# Fitting a nanobody to a mixed polar and hydrophobic surface

How does a binder cover hydrophobic side chains without stranding the charges beside them? This site on a DUF7513 domain-containing protein from Halobacteria poses that problem. Its strands and loops present phenylalanine, leucine and valine among arginines and aspartates, and any polar group that loses its water needs a new partner.

Target sequence: MSLLEQLTAGLRFRTTKPTYDAGDELTAFVTGANGSTLLVRVGDSVIELPDEDPSLVDGTVRFEVESFDKSTHRGRGKLLEVVEEPE

Starting nanobody: QWQLVESGGGLVQAGGSLRLSCTASGFTVSKYASGWYRQTAGNEREWVAFIYRNGLTDYADSVKGRFTISRDNAKNTVYLQMNSLKPEDTAVYYCATDYFEGNDLVTYWGQGTPVTVSS

The predicted pose of the binder on its target:
């Protein structure tokens, strides 16, 4: 273990989070929205789906990951399908 | 003020079961997504399971089929039923509740309950 790794060992106690790649298709619950951007929680990560209908909050969608930042565990995606409408 | 209190951790042999409890006070747990993380010494905290407002659940691949998250709204409590435990499940388990402020995910943490799986 390098000196830098030793000095930052306590800072590496963050969760081990799954990561995603462009082209991955996921089905997930829409947990929130900010304006026209849907916010989808996938495990410990947040994927943004821009230019969508905020009434889809509390529904289930299938989407394609377009990008994902492993350092922030945030990504952007494209809505493919509304699987279950919110009630 | 919000509080999350975990309980149910302990020592168990491999193949055994434990049920963890997380009781919320100061807020209604069913109005938020809540779940469990775990952490081993020297490692990052690992997401385990979440239950969303509508009751939908999601699990890390390493626990699917063995762990079950549930919620009892009358008791304001989230549970993690852990079956078929393995030594690699040894960790401190943390309850967490999430909500969005704008685009930002905000996580409120419990203090943790230790689980040791021996064999």
């Amino acid at each position: 273990m390098s000196l830098l790794e030793q000095l930052t060992a306590g800072l590496r106690f963050r969760t081990t989070k799954p990561t995603y790649d462009a082209g991955d298709e996921l089905t997930a619950f829409v947990t929130g929205a900010n304006g026209s951007t849907l916010l989808v929680r996938v495990g410990d990560s947040v994927i943004e789906l821009p230019d969508e209908d905020p009434s889809l909050v509390d529904g289930t969608v299938r989407f394609e990951v377009e990008s994902f930042d492993k350092s922030t565990h945030r990504g952007r995606g494209k809505l493919l399908e509304v699987v279950e409408e919110p009630e | 003020q919000w509080q999350l209190v975990e309980s149910g951790g302990g020592l168990v042999q491999a193949g055994g079961s434990l049920r963890l409890s997380c009781t919320a006070s100061g807020f209604t747990v069913s109005k938020y997504a809540s779940g469990w993380y775990r952490q081993t010494a020297g490692n990052e905290r690992e997401w385990v399971a979440f239950i969303y407002r509508n009751g939908l659940t999601d699990y890390a691949d390493s626990v699917k089929g063995r762990f079950t998250i549930s919620r009892d709204n009358a008791k304001n409590t989230v549970y993690l039923q852990m079956n078929s435990l393995k030594p690699e499940d040894t960790a401190v388990y943390y309850c967490a509740t999430d909500y969005f402020e704008g685009n930002d995910l905000v996580t409120y943490w419990g203090q943790g309950t230790p689980v040791t799986v021996s064999s």

The structures and binding outcomes here are computed predictions, not measurements. Residues are numbered sequentially along each chain, without an antibody numbering scheme.

At the start, the binder's CDR2 loop lies against target Phe29, and CDR3 reaches target Asn34, Leu39 and Val46. Both loops meet target Arg41, as does the framework. Each step applies one or more replacements to the working design, the best one so far.

## Step 1: S34M + N103S

Binder Ser34, in CDR1, has no lasting target contact. Asn103, in CDR3, rests against and hydrogen-bonds to target Asn34, while its backbone bonds to target Arg74.

With S34M + N103S, the binder is predicted to bind more tightly, and both replacements are kept. Met34 makes no lasting contact either, and Ser103 retains only the backbone bond. The binder shifts, losing some contacts with target Asp44 and Arg41. These losses do not explain the gain, and neither replacement can be credited alone.

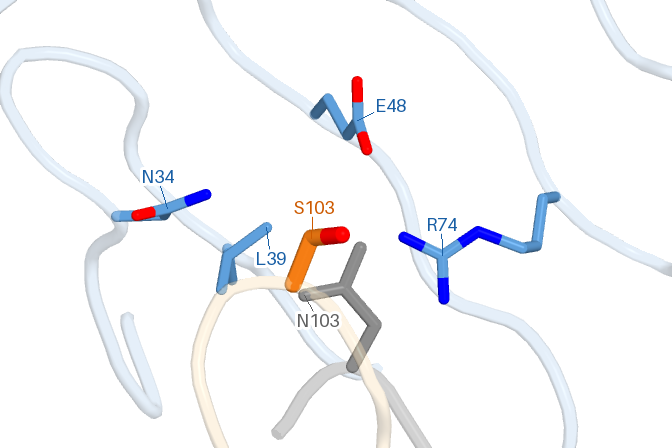
N103S beside target Asn34 and Arg74, with the old side chain gray, the new one orange and target residues blue. Throughout, dashed lines are the polar contacts of just the one model drawn; some don't hold up in repeat predictions, and the text doesn't count them.

## Step 2: D58Y

The binder's Asp58, in CDR2, has no regular partner on the target.

For D58Y, predicted binding stays about level with the working design, which remains as it was. Tyr58 finds no partner either. Binder Phe50 now meets target Gly43, and binder Tyr52 bonds to the backbone of target Arg41, without evident benefit.

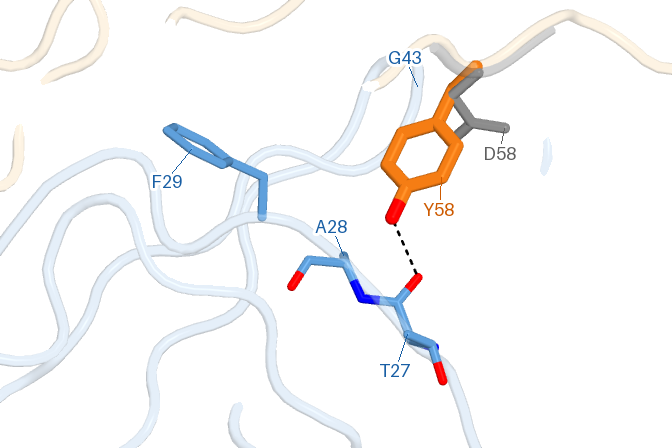
D58Y with target Thr27, Ala28, Phe29 and Gly43.

## Step 3: Y52F

Tyr52, in CDR2, lies against target Phe29. The replacement removes only its hydroxyl.

After Y52F, predicted affinity holds, and the working design keeps tyrosine. Phe52 still meets target Phe29 and also touches target Arg41, suggesting that the ring does most of the work at this stage.

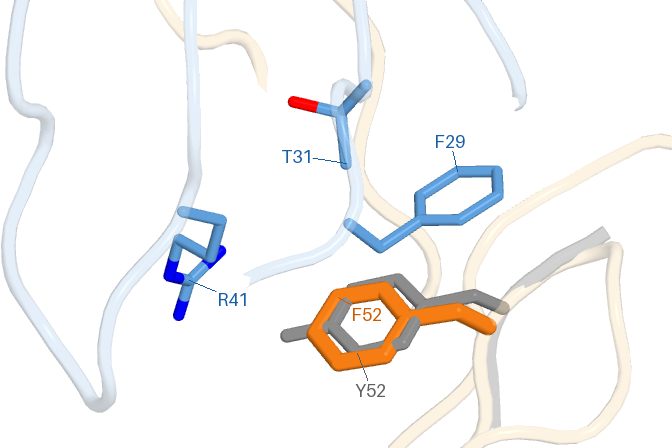
Y52F with target Phe29, Thr31 and Arg41.

## Step 4: N54F + L105P

Asn54, in CDR2, contacts target Phe29, and Leu105, in CDR3, leans on target Arg41 and Val46.

With N54F + L105P, the binder is expected to bind far less tightly, so the pair is dropped. No reliable binding arrangement emerges. Phenylalanine may crowd CDR2, or proline may distort CDR3, but their effects cannot be separated.

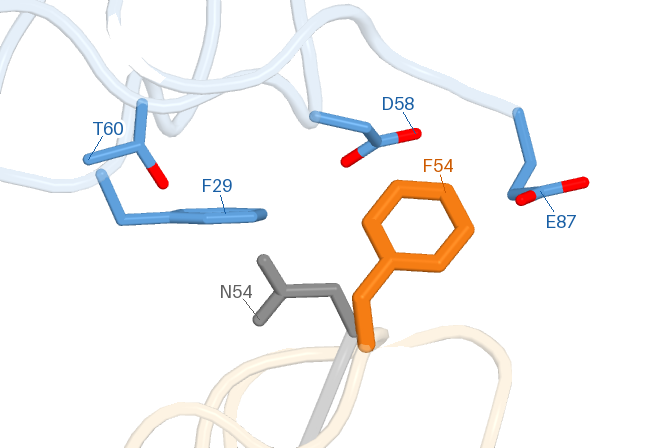
N54F laid onto the earlier design's pose, near target Phe29, Asp58 and Thr60.

## Step 5: D98E

Asp98, in CDR3, forms a salt bridge with target Arg41. Glutamate carries the same charge one methylene farther out.

For D98E, predicted binding improves, and the replacement joins the working design. The salt bridge persists, while binder Trp47 and Tyr52 regain their packing against target Asp44 and Arg41, respectively. Binder Asp58 also bonds to the backbone of target Gly43. The longer reach probably lets neighbouring residues settle without straining the charge pair.

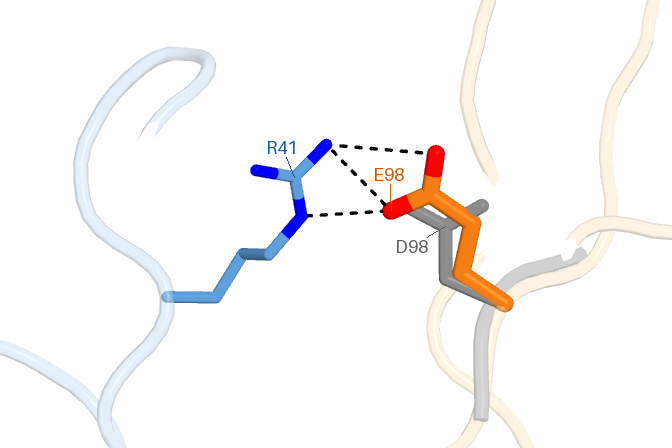
D98E beside target Arg41.

## Step 6: N54L

Binder Asn54 sits against target Phe29. Leucine is similar in size but nonpolar.

As a result of N54L, predicted affinity falls sharply, and asparagine stays. The binder cannot be placed with confidence, so there are no contacts to interpret. Asparagine may supply polar interactions or a loop conformation that leucine cannot, which would also fit step 4.

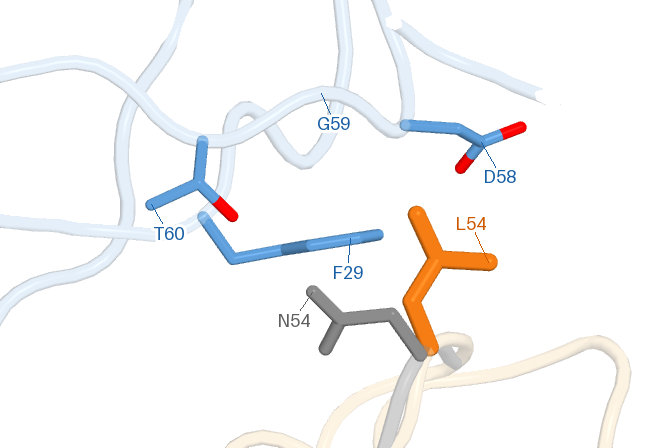
N54L laid onto the earlier design's pose, near target Phe29, Asp58 and Thr60.

## Step 7: Y52R + N54S

Both binder residues touch target Phe29. Tyr52 also lies along target Arg41 and hydrogen-bonds to its backbone.

With Y52R + N54S, modelled binding is much weaker, and neither is kept. The binding geometry is uncertain. Arginine removes a ring and could bring positive charge near target Arg41, though losing Asn54 might be damaging in itself.

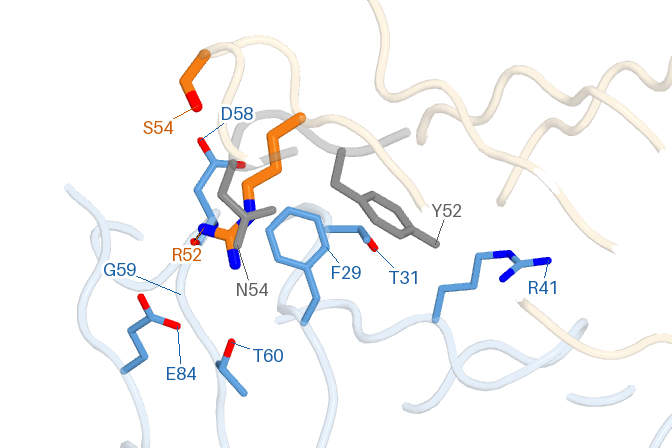
Y52R + N54S with target Phe29, Thr31, Arg41 and Asp58.

## Step 8: S103H + L105W

In CDR3, the backbone of Ser103 bonds to target Arg74, while Leu105 now only grazes target Arg41 and Val46.

For S103H + L105W, predicted binding deteriorates greatly, and the pair is discarded. The binder shifts, with His103 engaging target Asn34 instead of Arg74 and Trp105 still making only glancing contact. Binder Leu56 gains packing on target Ala28 and Phe29, but binder Arg53 loses its bond to the backbone of target Thr31. The added bulk may push the loops out of position.

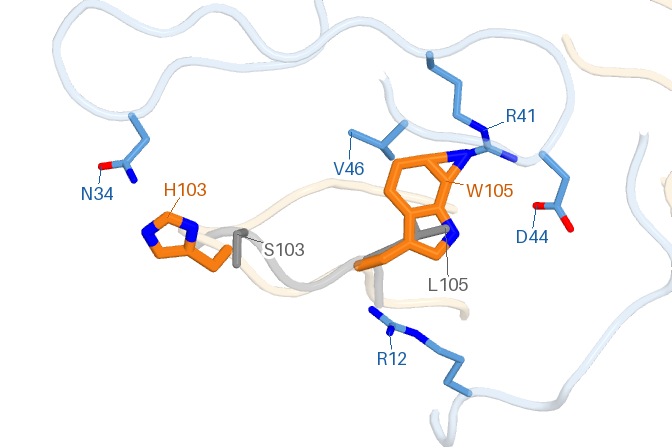
S103H + L105W near target Asn34, Arg41 and Val46, with the old binder laid onto the new pose.

## Step 9: Y52F + L56R

Binder Tyr52 contacts target Phe29 and Arg41, bonding to the latter's backbone. Leu56, also in CDR2, just brushes that phenylalanine.

As a result of Y52F + L56R, predicted affinity decreases, and the working design stands. Phe52 keeps the packing without the hydrogen bond, and Arg56 only skims target Thr60 and Glu84. Binder Arg53 again loses its bond to target Thr31. Y52F was neutral in step 3, but had no such backbone bond to lose then, so either replacement could be responsible.

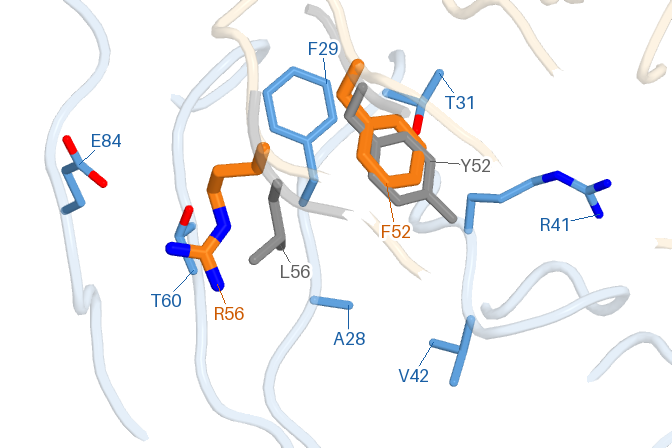
Y52F + L56R with target Phe29, Arg41, Thr60 and Glu84.

## Step 10: L56W + L105W

Both binder leucines make light contact, Leu56 with target Phe29 and Leu105 with target Arg41 and Val46.

With L56W + L105W, the binder is predicted to bind far less tightly, so the leucines remain. Trp56 spreads over target Thr27, Ala28, Phe29 and Thr60, and Trp105 meets target Thr31 and Arg41. However, binder Phe50 comes off that arginine. The large rings may gain their contacts at the expense of a better overall fit.

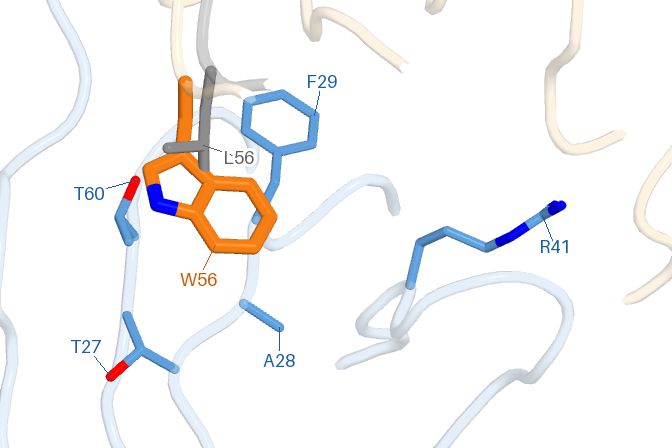
L56W with target Thr27, Ala28, Phe29 and Thr60.

## Step 11: Y52L

Binder Tyr52 offers packing to target Phe29 and Arg41, plus a hydrogen bond to the arginine's backbone. Leucine has neither ring nor hydroxyl.

For Y52L, computed binding deteriorates severely, and tyrosine is retained. No dependable pose is found. Since phenylalanine was tolerated in step 3, this position probably needs a flat aromatic face more than hydrophobicity alone.

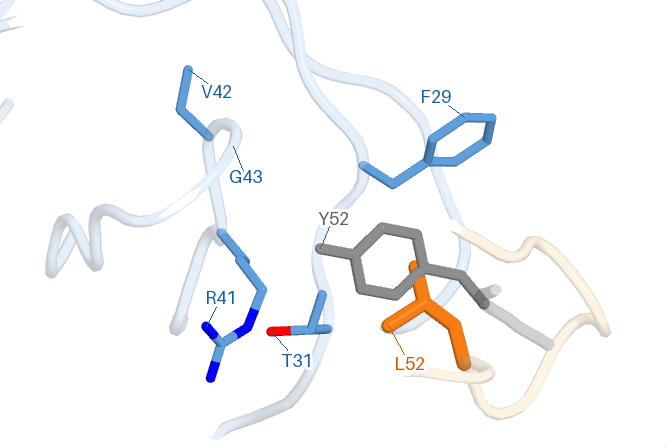
Y52L with target Phe29, Thr31 and Arg41.

## Step 12: R53T + F100P

Arg53, in CDR2, touches target Phe29, bonds to the backbone of target Thr31 and forms a salt bridge with target Asp58. Phe100, in CDR3, covers target Thr31, Leu39 and Val46.

As a result of R53T + F100P, predicted affinity drops steeply, and both are rejected. The complex is too uncertain to interpret. A charge partner and a hydrophobic cover disappear together, and either loss might suffice.

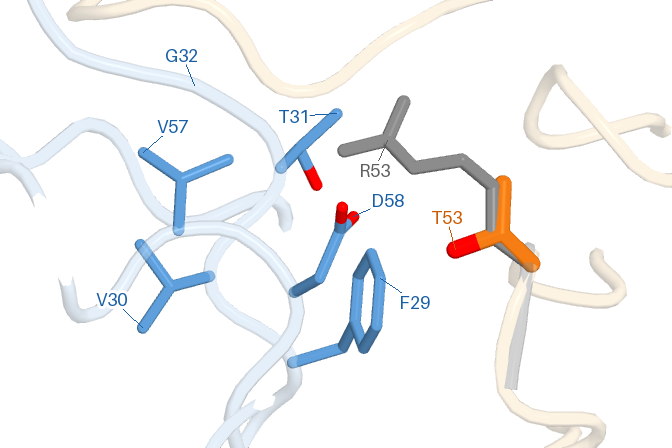
R53T laid onto the earlier design's pose, near target Phe29, Thr31 and Asp58.

## Step 13: N54V

Binder Asn54, against target Phe29, gives way to a small, beta-branched side chain.

With N54V, the binder is expected to bind much less tightly, and valine is set aside. Val54 touches target Phe29 and Asp58, but the binder loses its bonds to the backbones of target Thr31 and Gly43, and its Tyr52 stops packing against target Arg41. Asparagine adopts turn conformations that many residues resist, which could explain why every variant lacking it fares poorly.

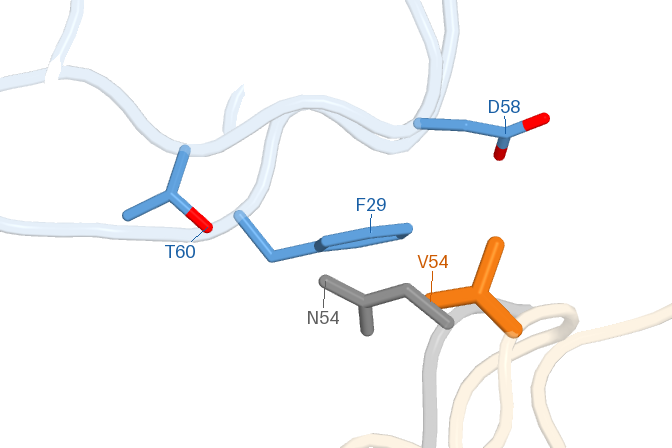
N54V with target Phe29, Asp58 and Thr60.

## Step 14: F50I + G102S

Phe50, in CDR2, presses against target Arg41. Gly102, in CDR3, lightly touches target Ala33, Asn34 and Leu39.

For F50I + G102S, predicted binding deteriorates, leaving the working design unchanged. Ile50 still meets the arginine, and Ser102 adds a hydrogen bond to target Asn34. Losing an aromatic face beside a cation may be the cost, as may losing glycine's flexibility.

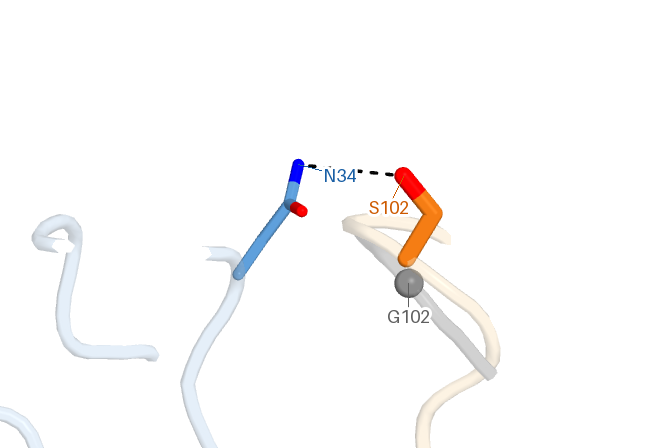
G102S beside target Asn34.

## Step 15: Y99W

Tyr99 lies between Glu98 and Phe100 in CDR3 and makes no sustained target contact.

As a result of Y99W, predicted affinity increases, and tryptophan is carried forward. Trp99 has no sustained contact either, but binder Phe100 now reaches target Arg41, and binder Leu56 settles on target Phe29. The effect is probably indirect, perhaps through support of the loop's shape.

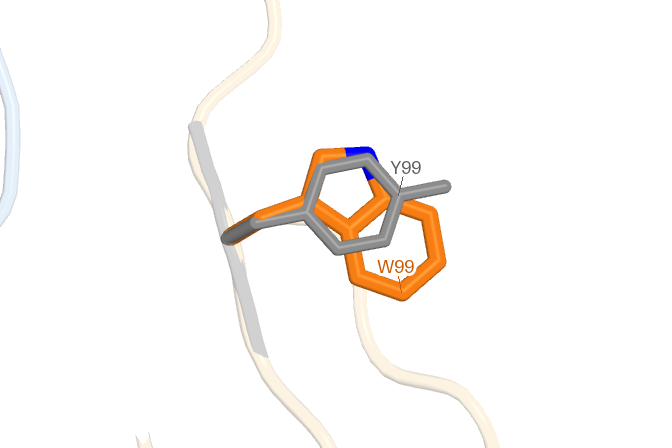
Y99W, with no target residue close enough to be drawn.

## Step 16: A33D + T107R

Neither Ala33, in CDR1, nor Thr107, in CDR3, consistently touches the target.

With A33D + T107R, the binder is predicted to bind more tightly, and both enter the working design. Arg107 forms a salt bridge with target Asp44 despite lying near the like charge of target Arg41. Asp33 grazes target Phe29 and Thr31. Binder Tyr52 and Arg53 gain packing on that threonine, while the contacts gained in step 15 and a bond from binder Asn54 to target Thr60 disappear. The new salt bridge is a plausible contributor, but neither replacement is tested alone.

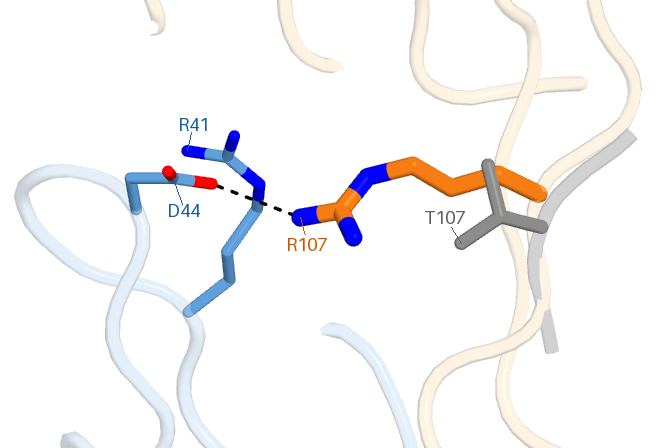
T107R with target Arg41 and Asp44.

## Step 17: Y52F + S103N

Binder Tyr52 now contacts target Phe29, Thr31 and Arg41 and bonds to the arginine's backbone. Binder Ser103 bonds through its own backbone to target Arg74.

For Y52F + S103N, predicted binding deteriorates, and the pair is not adopted. Phe52 loses the hydrogen bond and the threonine contact. Asn103 keeps the backbone bond and recovers its contacts with target Asn34, while binder Trp47 and Glu98 lose some packing. The hydroxyl may matter by now, or serine may suit position 103 better, consistent with step 1.

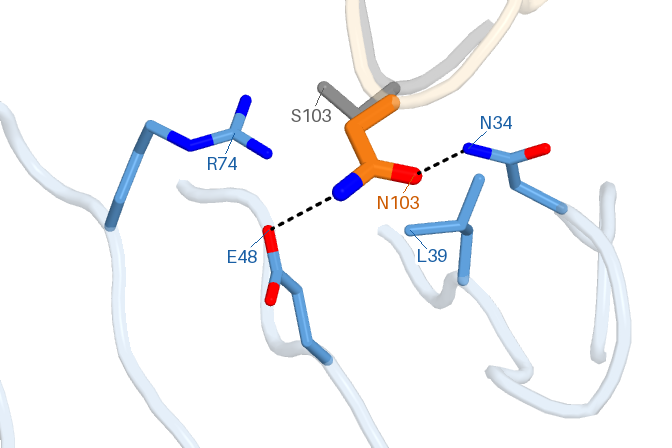
S103N with target Asn34, Leu39, Glu48 and Arg74.

## Step 18: F50Y + F100V

Binder Phe50 rests on target Arg41, and binder Phe100 spans target Thr31, Leu39 and Val46.

As a result of F50Y + F100V, predicted affinity decreases greatly, and both phenylalanines stay. Tyr50 adds hydrogen bonds to target Arg41 and Asp44. Val100 touches target Thr31, Gly32 and Leu39 but no longer reaches Val46. Valine may leave that patch underfilled, or the new hydroxyl may disturb the network around the arginine.

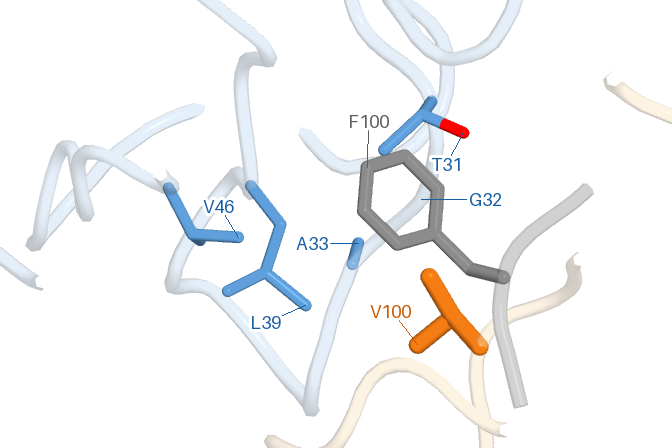
F100V with target Thr31, Gly32, Leu39 and Val46.

## The final design

The best design comes from step 16 and carries A33D + S34M + D98E + Y99W + N103S + T107R. It is predicted to bind far better than the starting nanobody, with a confidently modelled interface.

Final sequence: QWQLVESGGGLVQAGGSLRLSCTASGFTVSKYDMGWYRQTAGNEREWVAFIYRNGLTDYADSVKGRFTISRDNAKNTVYLQMNSLKPEDTAVYYCATEWFEGSDLVRYWGQGTPVTVSS

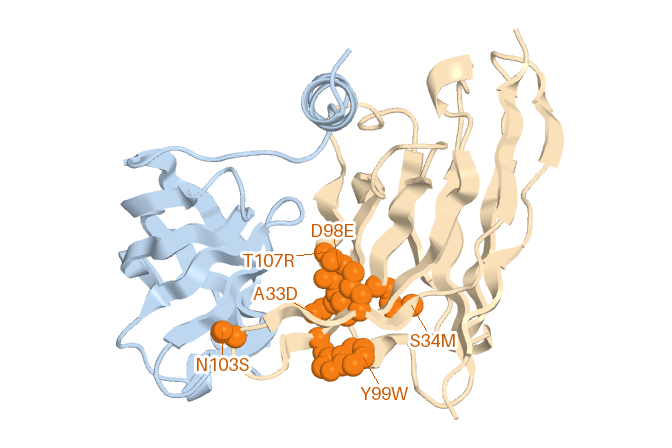
The final complex, with the target pale blue, the binder pale orange and side chains that differ from the start as orange spheres.

## What this target wants

The predictions favor surrounding target Arg41 with complementary binder groups: glutamate at 98 for the salt bridge, aromatic rings at 50 and 52, and a hydrogen bond from framework Tyr37. Tyrosine is the safest choice at 52 because it also bonds to the target backbone. Nearby, target Asp44 accommodates binder Trp47 and Arg107, although the arginine's benefit is seen only together with binder Asp33.

Around this centre, the favored binder keeps Arg53 paired with target Asp58, Asn54 beside target Phe29, and the broad ring of Phe100 across target Leu39 and Val46. Serine at 103, introduced with Met34, preserves a backbone bond to target Arg74, and tryptophan at 99 helps without steady contact of its own.

The predictions argue most directly against hydrophobic replacements at binder position 54 and leucine at 52. Paired replacements also caution against tryptophan at 56 or 105, proline at 100 or 105, and a smaller side chain at 100. Extra contacts alone are a poor guide, since several variants gain them while predicted binding weakens.